The chemical problem at this site on the DUF2218 domain-containing protein from Hyphomicrobiales was its mixed surface. Acidic loops, a strand carrying arginine and glutamine, and a small nonpolar patch lay side by side. An antibody Fv had to cover them while compensating any polar groups it shielded from water. Every structure and outcome here was computed by a predictive model, and none was measured at the bench.

Target: MPVSEARIQSEYAQRYVGQLCKHFQHKLPVEYRAGTPTATGHITFEFGSCDLVGEDEILTMRAVAETEDDLRRLEDVLARHLERFAFRDNPPIVWADAA

Starting Fv: VH: EVQLQQSGAELVKPGASVKLSCTASGFTFTSNLMHWVKQRPEQGLEWIGRIDLNSGSTKYDPKFQGKATITADTSSNTAYLQLSSLTSEDTAVYYCARGFSMQYWGQGTTLTVSS VL: DIVLTQSQKFMSTSVGDRVSVTCKASQNIQVLLAWYQQKPGQSPKALIYSAYIRYSGVPDRFTGSGSGTDFTLTISNVQSEDLAEYFCQQAYNYPFTFGGGTKLEIK

Predicted starting complex, target first:
Amino acid sequence: MPVSEARIQSEYAQRYVGQLCKHFQHKLPVEYRAGTPTATGHITFEFGSCDLVGEDEILTMRAVAETEDDLRRLEDVLARHLERFAFRDNPPIVWADAA
Amino acid sequence: EVQLQQSGAELVKPGASVKLSCTASGFTFTSNLMHWVKQRPEQGLEWIGRIDLNSGSTKYDPKFQGKATITADTSSNTAYLQLSSLTSEDTAVYYCARGFSMQYWGQGTTLTVSS
Amino acid sequence: DIVLTQSQKFMSTSVGDRVSVTCKASQNIQVLLAWYQQKPGQSPKALIYSAYIRYSGVPDRFTGSGSGTDFTLTISNVQSEDLAEYFCQQAYNYPFTFGGGTKLEIK
């Protein structure tokens, strides 16, 4: 299955996990565990899923989908939503295929 | 202003151990991470490991496991680097650096291991 | 371990010039690359993180670029105080690693 990952340096990493999870939990299955030093989330989309980890000023978003087209769609959805929340520091979001 | 003050130069014999210190002062709202970095003349910079000053959690480069032990005293905002079984290969300048991307650096501590 | 290669060990330039220091990673590190300046006899000074974000107080003539495996630190309008060694460092995975450094000389 196609996999992609973005690692984003931000002092708000744990907060962004929470914001993304809180946003989607009204529409989609979400597992969210707040905490320090680590916050985690899992969001299930109809076309894929994403694991979220915020730890040590790094936000990790790991997207998984059945097809490359669905993976690119999932990347775009996640990036667009993070960009809206990340107005304080506007961190760069760059994806890399994983495995 | 974040400042990192390191302990003074050390001259030690092979086989001994040494404990270097790094005290952070000033205001920061970013990271509790304190890193230790080794620099030898003409060999560049080597990351040894880091400690979270609040939780005590550590990560090491495998090359330094068994050689280096990083500890902290959270009440004094001080990190320590202990080096054991010293050899001439341990002669170097050791820096502490604070922040995930090592934004703030101490002045360095020169360690000389000599007979 | 992720290997960072700075292929140029030495570079010579003149005041007012534009110079580029390169860093190549052995694998994709996205943008998790930092740049440091070390002047003779001094501690390293952080310049840039996340490939292109300058720390406060770093002059605008220092710019970073790149993503993935190929990264560049560009110094425009070089000044005499820019005489230093420049290191890249990846913050993608532990253990963190540094490039071998590039010594910039001002003639």
């Amino acid at each position: 299955m196609p996999v992609s990952e973005a690692r984003i340096q931000s002092e708000y990493a744990q907060r962004y996990v929470g914001q993304l999870c809180k946003h989607f939990q009204h529409k989609l299955p979400v597992e969210y565990r707040a905490g320090t030093p680590t916050a985690t989330g899992h969001i299930t989309f109809e076309f894929g899923s994403c694991d979220l980890v915020g730890e040590d000023e790094i936000l990790t978003m790991r997207a998984v989908a059945e097809t490359e087209d669905d993976l690119r769609r999932l990347e775009d959805v996640l990036a667009r939503h993070l960009e809206r929340f990340a107005f304080r520091d506007n961190p760069p979001i760059v994806w890399a295929d994983a495995a | 202003e974040v400042q990192l003050q390191q302990s003074g130069a050390e001259l030690v014999k092979p086989g001994a151990s040494v404990k270097l210190s790094c005290t952070a002062s000033g205001f920061t709202f970013t990271s509790n991470l304190m890193h230790w970095v080794k620099q030898r003349p003409e060999q560049g910079l080597e990351w040894i490991g880091r400690i979270d000053l609040n939780s005590g959690s550590t990560k090491y480069d495998p090359k330094f496991q068994g050689k280096a032990t990083i500890t902290a005293d959270t009440s004094s905002n001080t990190a320590y680097l202990q080096l054991s079984s010293l050899t001439s290969e341990d002669t170097a300048v050791y820096y502490c650096a604070r922040g995930f991307s090592m934004q703030y650096w101490g002045q360095g501590t020169t360690l000389t291991v000599s007979s | 371990d992720i290997v960072l290669t700075q292929s140029q060990k030495f570079m010579s330039t003149s005041v007012g010039d534009r110079v580029s220091v390169t860093c190549k990673a052995s694998q994709n590190i996205q943008v998790l690359l930092a740049w440091y300046q070390q002047k003779p006899g001094q501690s390293p000074k952080a310049l840039i993180y996340s490939a292109y974000i300058r720390y406060s107080g770093v002059p605008d003539r220092f710019t970073g670029s790149g993503s993935g495996t190929d990264f560049t630190l560009t110094i425009s309008n070089v000044q005499s105080e820019d005489l230093a060694e420049y290191f890249c460092q990846q913050a993608y995975n532990y253990p963190f690693t540094f490039g071998g450094g590039t010594k910039l000389e001002i003639k």

Numbering runs sequentially along each chain, without an antibody scheme. At the start, the heavy chain faced the target's Q9, E11 and D56 to I58, while the light chain lay along E5 to Q9 and reached P92, V94 and A96. Each mutant was compared with the baseline, meaning the best design up to that point.

Heavy-chain L33→Y, in CDR-H1, was predicted to bind better. Leucine had only rested against the target's D56, whereas tyrosine kept that contact and added a hydrogen bond. Heavy-chain D52 also no longer sat close to D56. Giving the carboxylate a donor and easing a like-charge encounter probably both helped. Y33 entered the baseline.

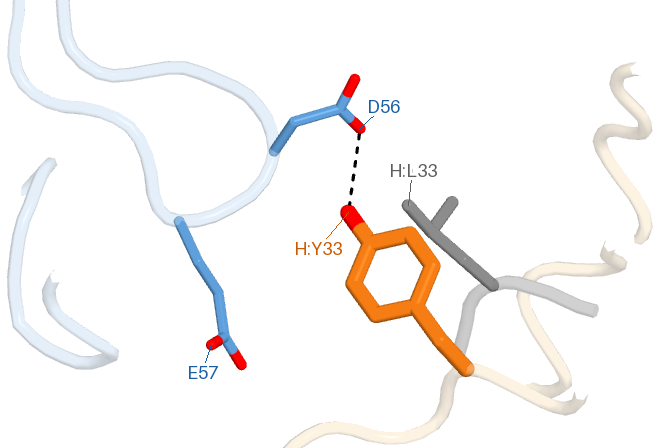
Heavy-chain L33→Y beside target D56 and E57, with the old side chain gray, the new one orange and target residues blue. Only one of the repeated predictions is pictured each time, with dashes for its possible hydrogen bonds; a bond that most other predictions lack is treated as absent in the text.

For heavy-chain S55→Y/F100→L, predicted affinity was far lower. S55 in CDR-H2 had made no steady contact, but F100 in CDR-H3 had lain against the target's Q9, D56, E57 and I58. The mutant could not be placed reliably. Losing the ring was a plausible cause, though the pair did not separate it from the added tyrosine.

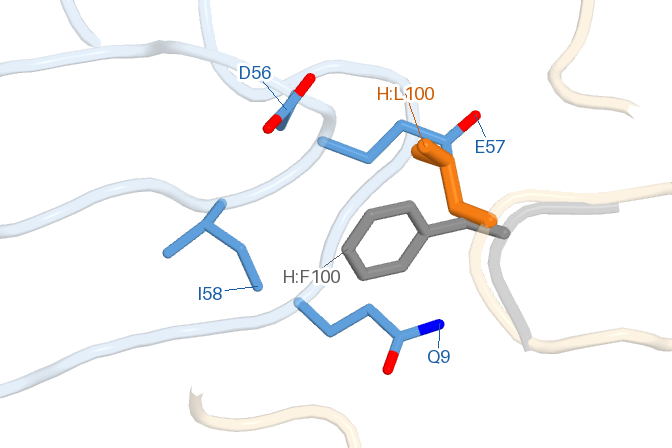
Heavy-chain F100→L laid onto the baseline pose, with target Q9, D56, E57 and I58.

Heavy-chain G99→R, in CDR-H3, was predicted to bind far worse. Glycine had had no steady partner, and arginine formed a salt bridge with the target's E11. However, the pose shifted, heavy-chain S101 lost its hydrogen bond to Q9, and light-chain Q30 stopped packing against R7. Accommodating the long side chain apparently cost more than the ion pair returned.

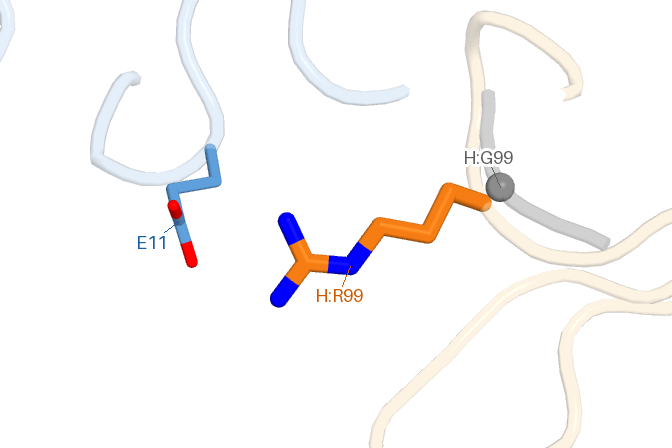
Heavy-chain G99→R with target E11.

With heavy-chain Y33→R, predicted affinity was higher. Arginine gave up tyrosine's hydrogen bond to the target's D56 but lay against both D56 and E57, forming a salt bridge with the latter. Heavy-chain F100 traded D56 and I58 for S10 and E11, and heavy-chain S101 gained a backbone hydrogen bond to E57. A flexible cation seemed to suit the adjacent acids better than a neutral donor did. R33 was carried forward.

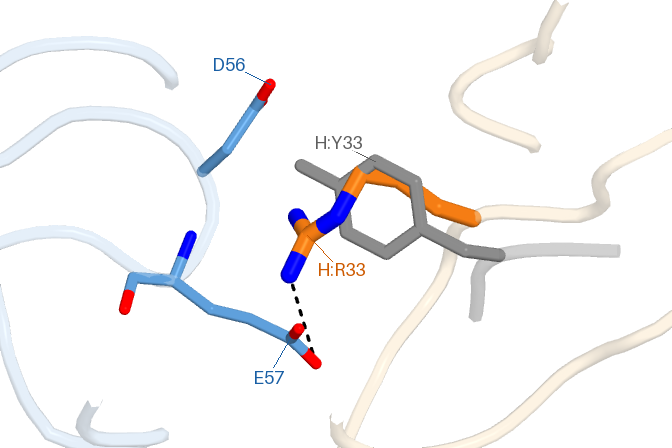
Heavy-chain Y33→R with target D56 and E57.

Heavy-chain G99→R, now on the R33 baseline, was predicted to bind worse. Where glycine had grazed the target's E57, arginine again paired with E11, and heavy-chain F100 gained a backbone hydrogen bond to E57. Light-chain Q30, however, lost its packing against A6 and V94. On both backgrounds, then, the salt bridge came with losses on the light-chain side.

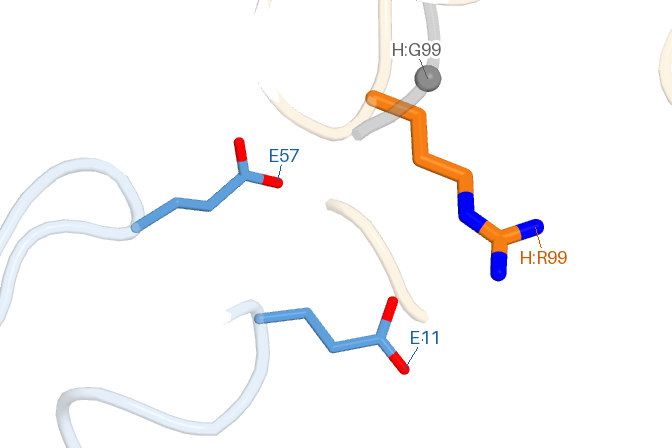
Heavy-chain G99→R with target E11 and E57.

Heavy-chain S31→N/light-chain Y52→F was predicted to bind better. In CDR-H1, serine had made no steady contact and asparagine only brushed the target's E11 and E57. In CDR-L2, phenylalanine sat against P92 as tyrosine had, so the hydroxyl looked dispensable. These small differences did not really explain the gain, and neither edit could be credited alone. Both joined the baseline.

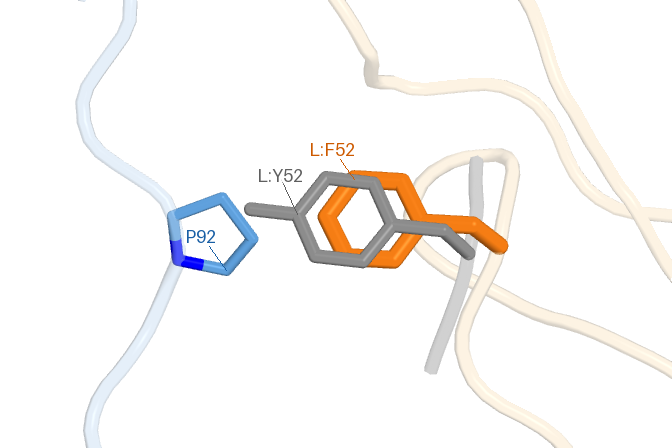
Light-chain Y52→F with target P92.

Predicted affinity was lower for heavy-chain N31→H/light-chain I53→V. Histidine turned a glancing contact into a hydrogen bond with the target's E11, and the smaller valine in CDR-L2 still met P92 as isoleucine had. Yet light-chain Q30 lost V94 and light-chain V31 lost P92. Looser coverage of the nonpolar patch may have outweighed the new bond, whichever edit caused it.

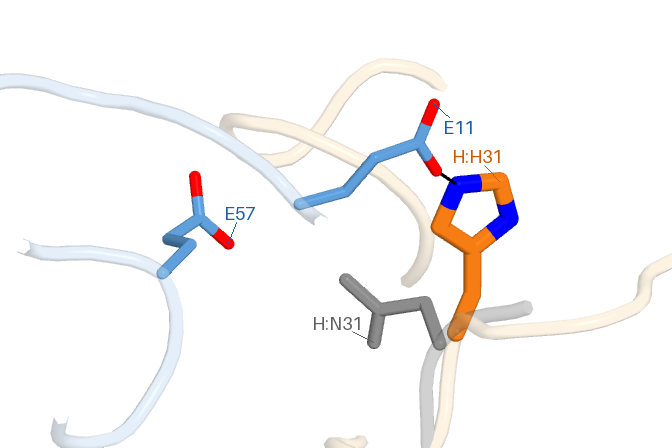
Heavy-chain N31→H with target E11 and E57.

The heavy-chain K59→T/light-chain V31→H mutant was predicted to bind worse. Lysine in CDR-H2 had only just reached the target's E55, and threonine made no steady contact. Valine in CDR-L1 had covered P92 and V94, but histidine kept only V94. Light-chain Q30 also lost V94, and light-chain S50 lost P92. A polar ring may have fitted this patch poorly, although removing a positive charge near E55 could have contributed.

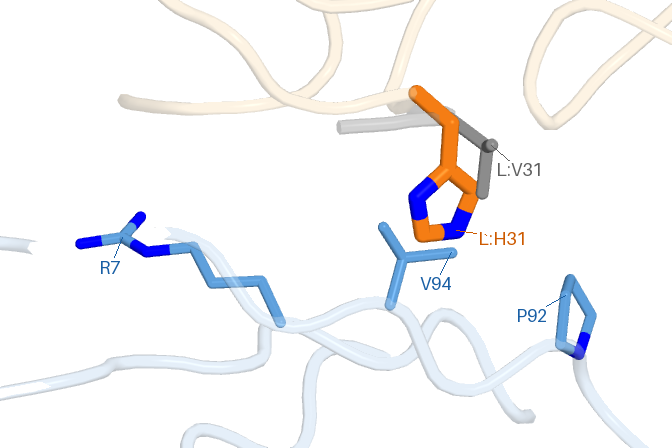
Light-chain V31→H with target R7, P92 and V94.

Heavy-chain S101→D/light-chain Y92→T gave a far lower predicted affinity. Serine had hydrogen-bonded to the target's Q9 and made a backbone bond with E57, while tyrosine in CDR-L3 had lain against R7 and made a backbone bond with it. No dependable pose emerged. Aspartate would have put negative charge near E57, and threonine offered R7 much less surface, so either could have been responsible.

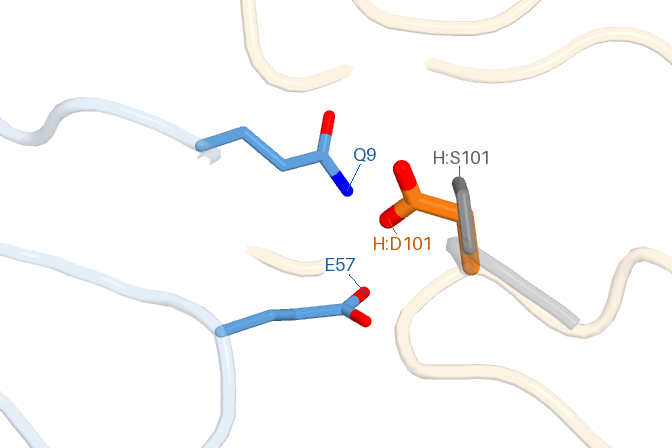
Heavy-chain S101→D laid onto the baseline pose, with target Q9 and E57.

Light-chain L32→K/Y92→R was predicted to bind far worse. L32 in CDR-L1 had packed against the target's R7 and I58, and Y92 had also flanked R7. The model found no convincing arrangement for the mutant. Replacing both neutral neighbours of an arginine with cations probably introduced repulsion and removed nonpolar packing, but their separate costs remained unknown.

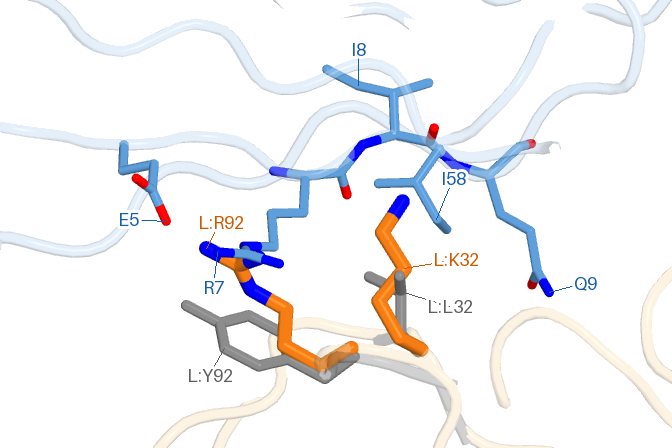
Light-chain L32→K/Y92→R laid onto the baseline pose, with target E5, R7, I8, Q9 and I58.

Light-chain A91→V, in CDR-L3, lowered predicted affinity. Like alanine, valine made only marginal contact with the target's Q9 and I58. Heavy-chain R33 gained a salt bridge to D56 and light-chain S50 a backbone hydrogen bond to Q9, but light-chain N93 lost its hydrogen bond to R7. The branched side chain may have nudged its loop, though the contacts alone did not explain the net loss.

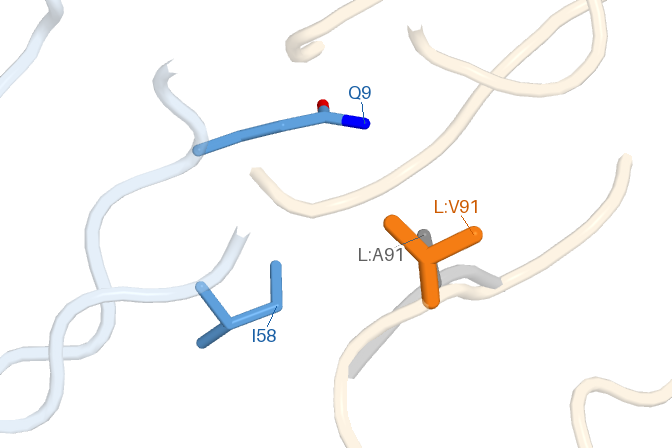
Light-chain A91→V with target Q9 and I58.

For heavy-chain F100→Q/light-chain Q30→V, predicted affinity fell sharply. Phenylalanine had spanned the target's Q9, S10, E11 and E57. Glutamine in CDR-L1 had hydrogen-bonded to the backbone of E5 and R7 while touching A6, V94 and A96. The mutant's position was left uncertain. It lacked both the ring and the amide that had held the target strand, and blame could not be divided between them.

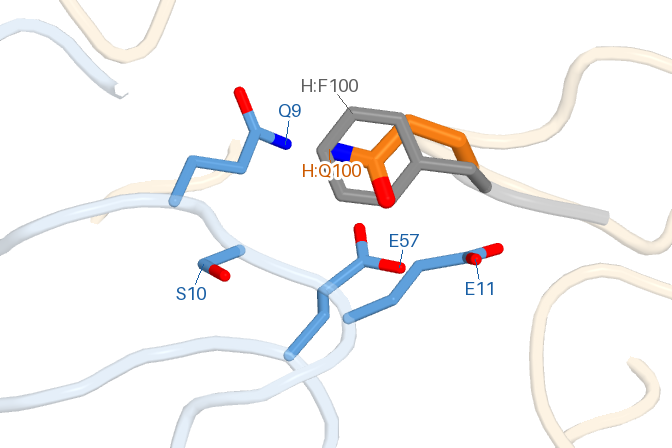
Heavy-chain F100→Q laid onto the baseline pose, with target Q9, S10, E11 and E57.

Heavy-chain F100→R on its own was predicted to bind far worse. The ring's contacts with the target's Q9, S10, E11 and E57 gave way to no trustworthy pose. Despite the nearby acids, a positive charge did not substitute, which suggested that this position depended on shape and nonpolar surface.

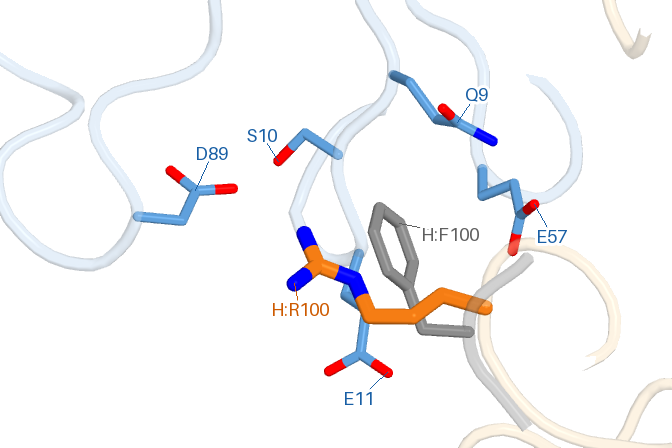
Heavy-chain F100→R laid onto the baseline pose, with target Q9, S10, E11, E57 and D89.

Heavy-chain F100→L, this time alone, was predicted to bind worse. Leucine retained the target's S10 and E57 but lost Q9 and E11, and light-chain Q30 slipped off V94. A sizeable aliphatic group seemed able to preserve the pose without covering as much as the ring had.

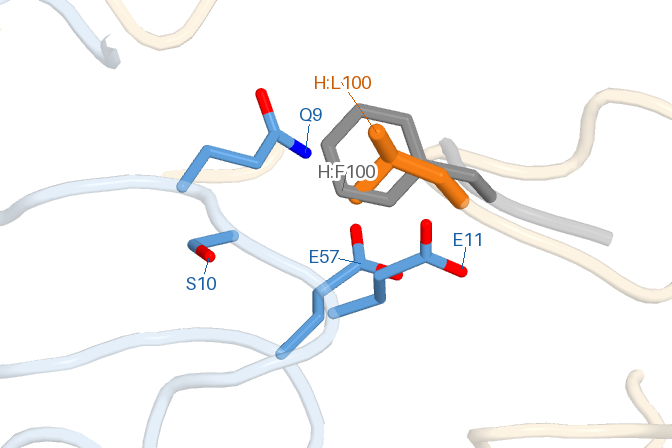
Heavy-chain F100→L with target Q9, S10, E11 and E57.

Predicted affinity was far lower with light-chain I53→Q. Isoleucine had sat against the target's P92, whereas glutamine merely skimmed N90 and P92. A proline ring offers mainly nonpolar surface, so the amide was probably a poor partner, although the drop was large for so modest a change in contacts.

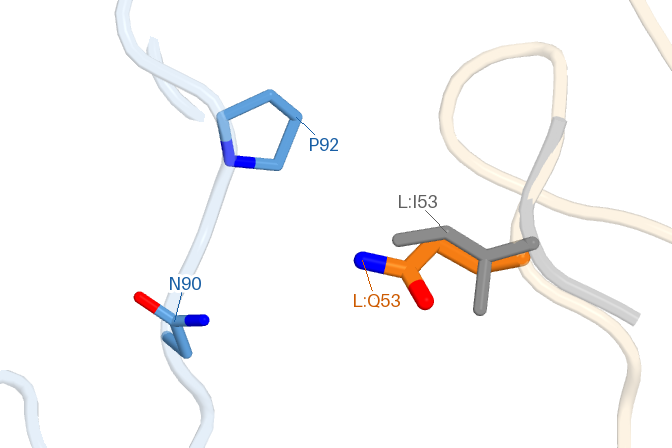
Light-chain I53→Q with target N90 and P92.

Heavy-chain F100→H was predicted to bind far worse. Phenylalanine's fit against the target's Q9, S10, E11 and E57 was replaced by a complex the model could not settle. Aromaticity alone was apparently insufficient, perhaps because imidazole is smaller and more costly to take out of water.

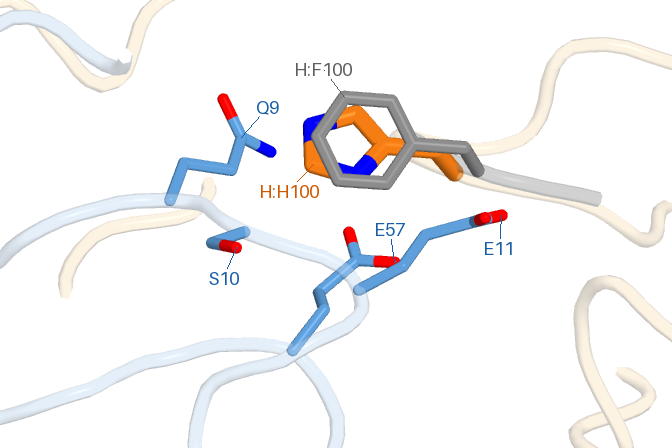
Heavy-chain F100→H laid onto the baseline pose, with target Q9, S10, E11 and E57.

With heavy-chain S55→R, predicted affinity was lower. Serine had scarcely reached the target's P37, while arginine lay against it and hydrogen-bonded to the backbone of T36. No lost contact accounted for the result. Restraining a long, well-solvated side chain at the rim may have cost more than it gained.

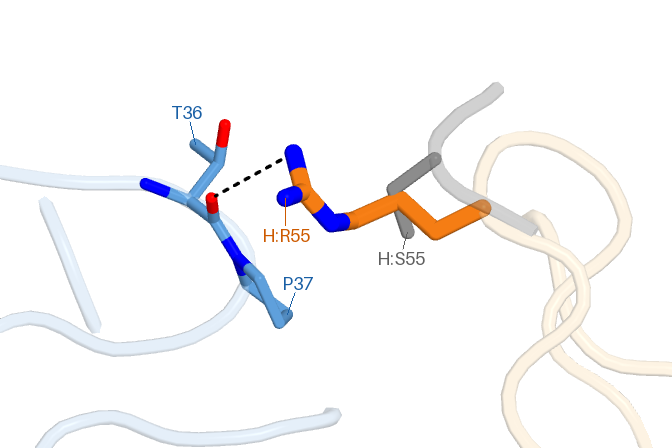
Heavy-chain S55→R with target T36 and P37.

Heavy-chain F100→V was predicted to bind far worse. Valine kept the target's Q9 and E11 but lost S10 and E57. Heavy-chain N31 gained a hydrogen bond to E57, yet heavy-chain R33 lost its salt bridge there, heavy-chain S101 its bond to Q9, and light-chain Q30 its contact with V94. The short, branched side chain seemed unable to support the surrounding network.

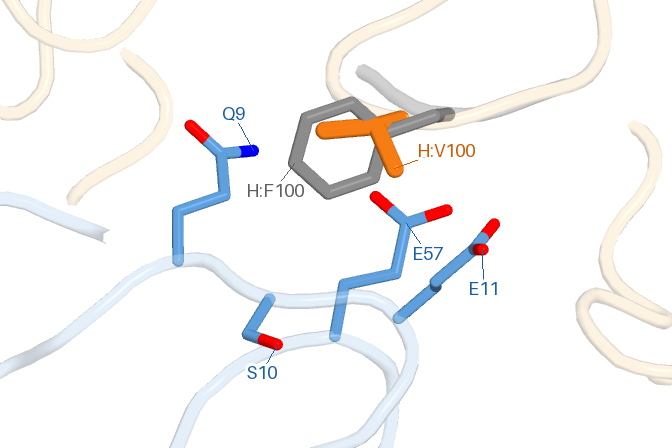
Heavy-chain F100→V with target Q9, S10, E11 and E57.

The best design overall carried heavy-chain S31→N/L33→R and light-chain Y52→F. It was predicted to bind far better than the starting Fv, with a confidently modelled interface.

Final Fv: VH: EVQLQQSGAELVKPGASVKLSCTASGFTFTNNRMHWVKQRPEQGLEWIGRIDLNSGSTKYDPKFQGKATITADTSSNTAYLQLSSLTSEDTAVYYCARGFSMQYWGQGTTLTVSS VL: DIVLTQSQKFMSTSVGDRVSVTCKASQNIQVLLAWYQQKPGQSPKALIYSAFIRYSGVPDRFTGSGSGTDFTLTISNVQSEDLAEYFCQQAYNYPFTFGGGTKLEIK

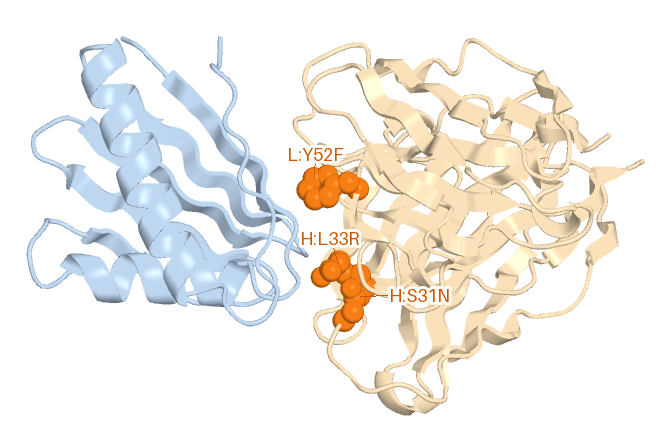
The whole final complex, with the target pale blue, the binder pale orange and side chains that differ from the start as orange spheres.

On the heavy chain, the predictions favored cations facing the target's acidic loop, with R33 paired to E57 and R50 to D56. They favored a large, nonpolar ring at position 100, where leucine was a partial substitute and valine, histidine and arginine fared far worse. Beside it, the small, neutral S101 hydrogen-bonded to Q9 and E57.

On the light chain, the favored design held the target strand through the Q30 amide and surrounded R7 with neutral L32, Y92 and N93, while S50 bonded to Q9 and Y94 to D56. Nonpolar V31, F52 and I53 covered the patch around P92. Of these positions, only 53 was edited alone, so the others rested on contacts and paired edits.

The predictions argued against added bulk at heavy-chain 99 or light-chain 91, arginine at heavy-chain 55 and glutamine at light-chain 53. More tentatively, they argued against cations beside the target's R7 or an acid beside its E57. They favored keeping the strand and the nonpolar patch covered over gaining an extra polar bond to E11 or at the rim.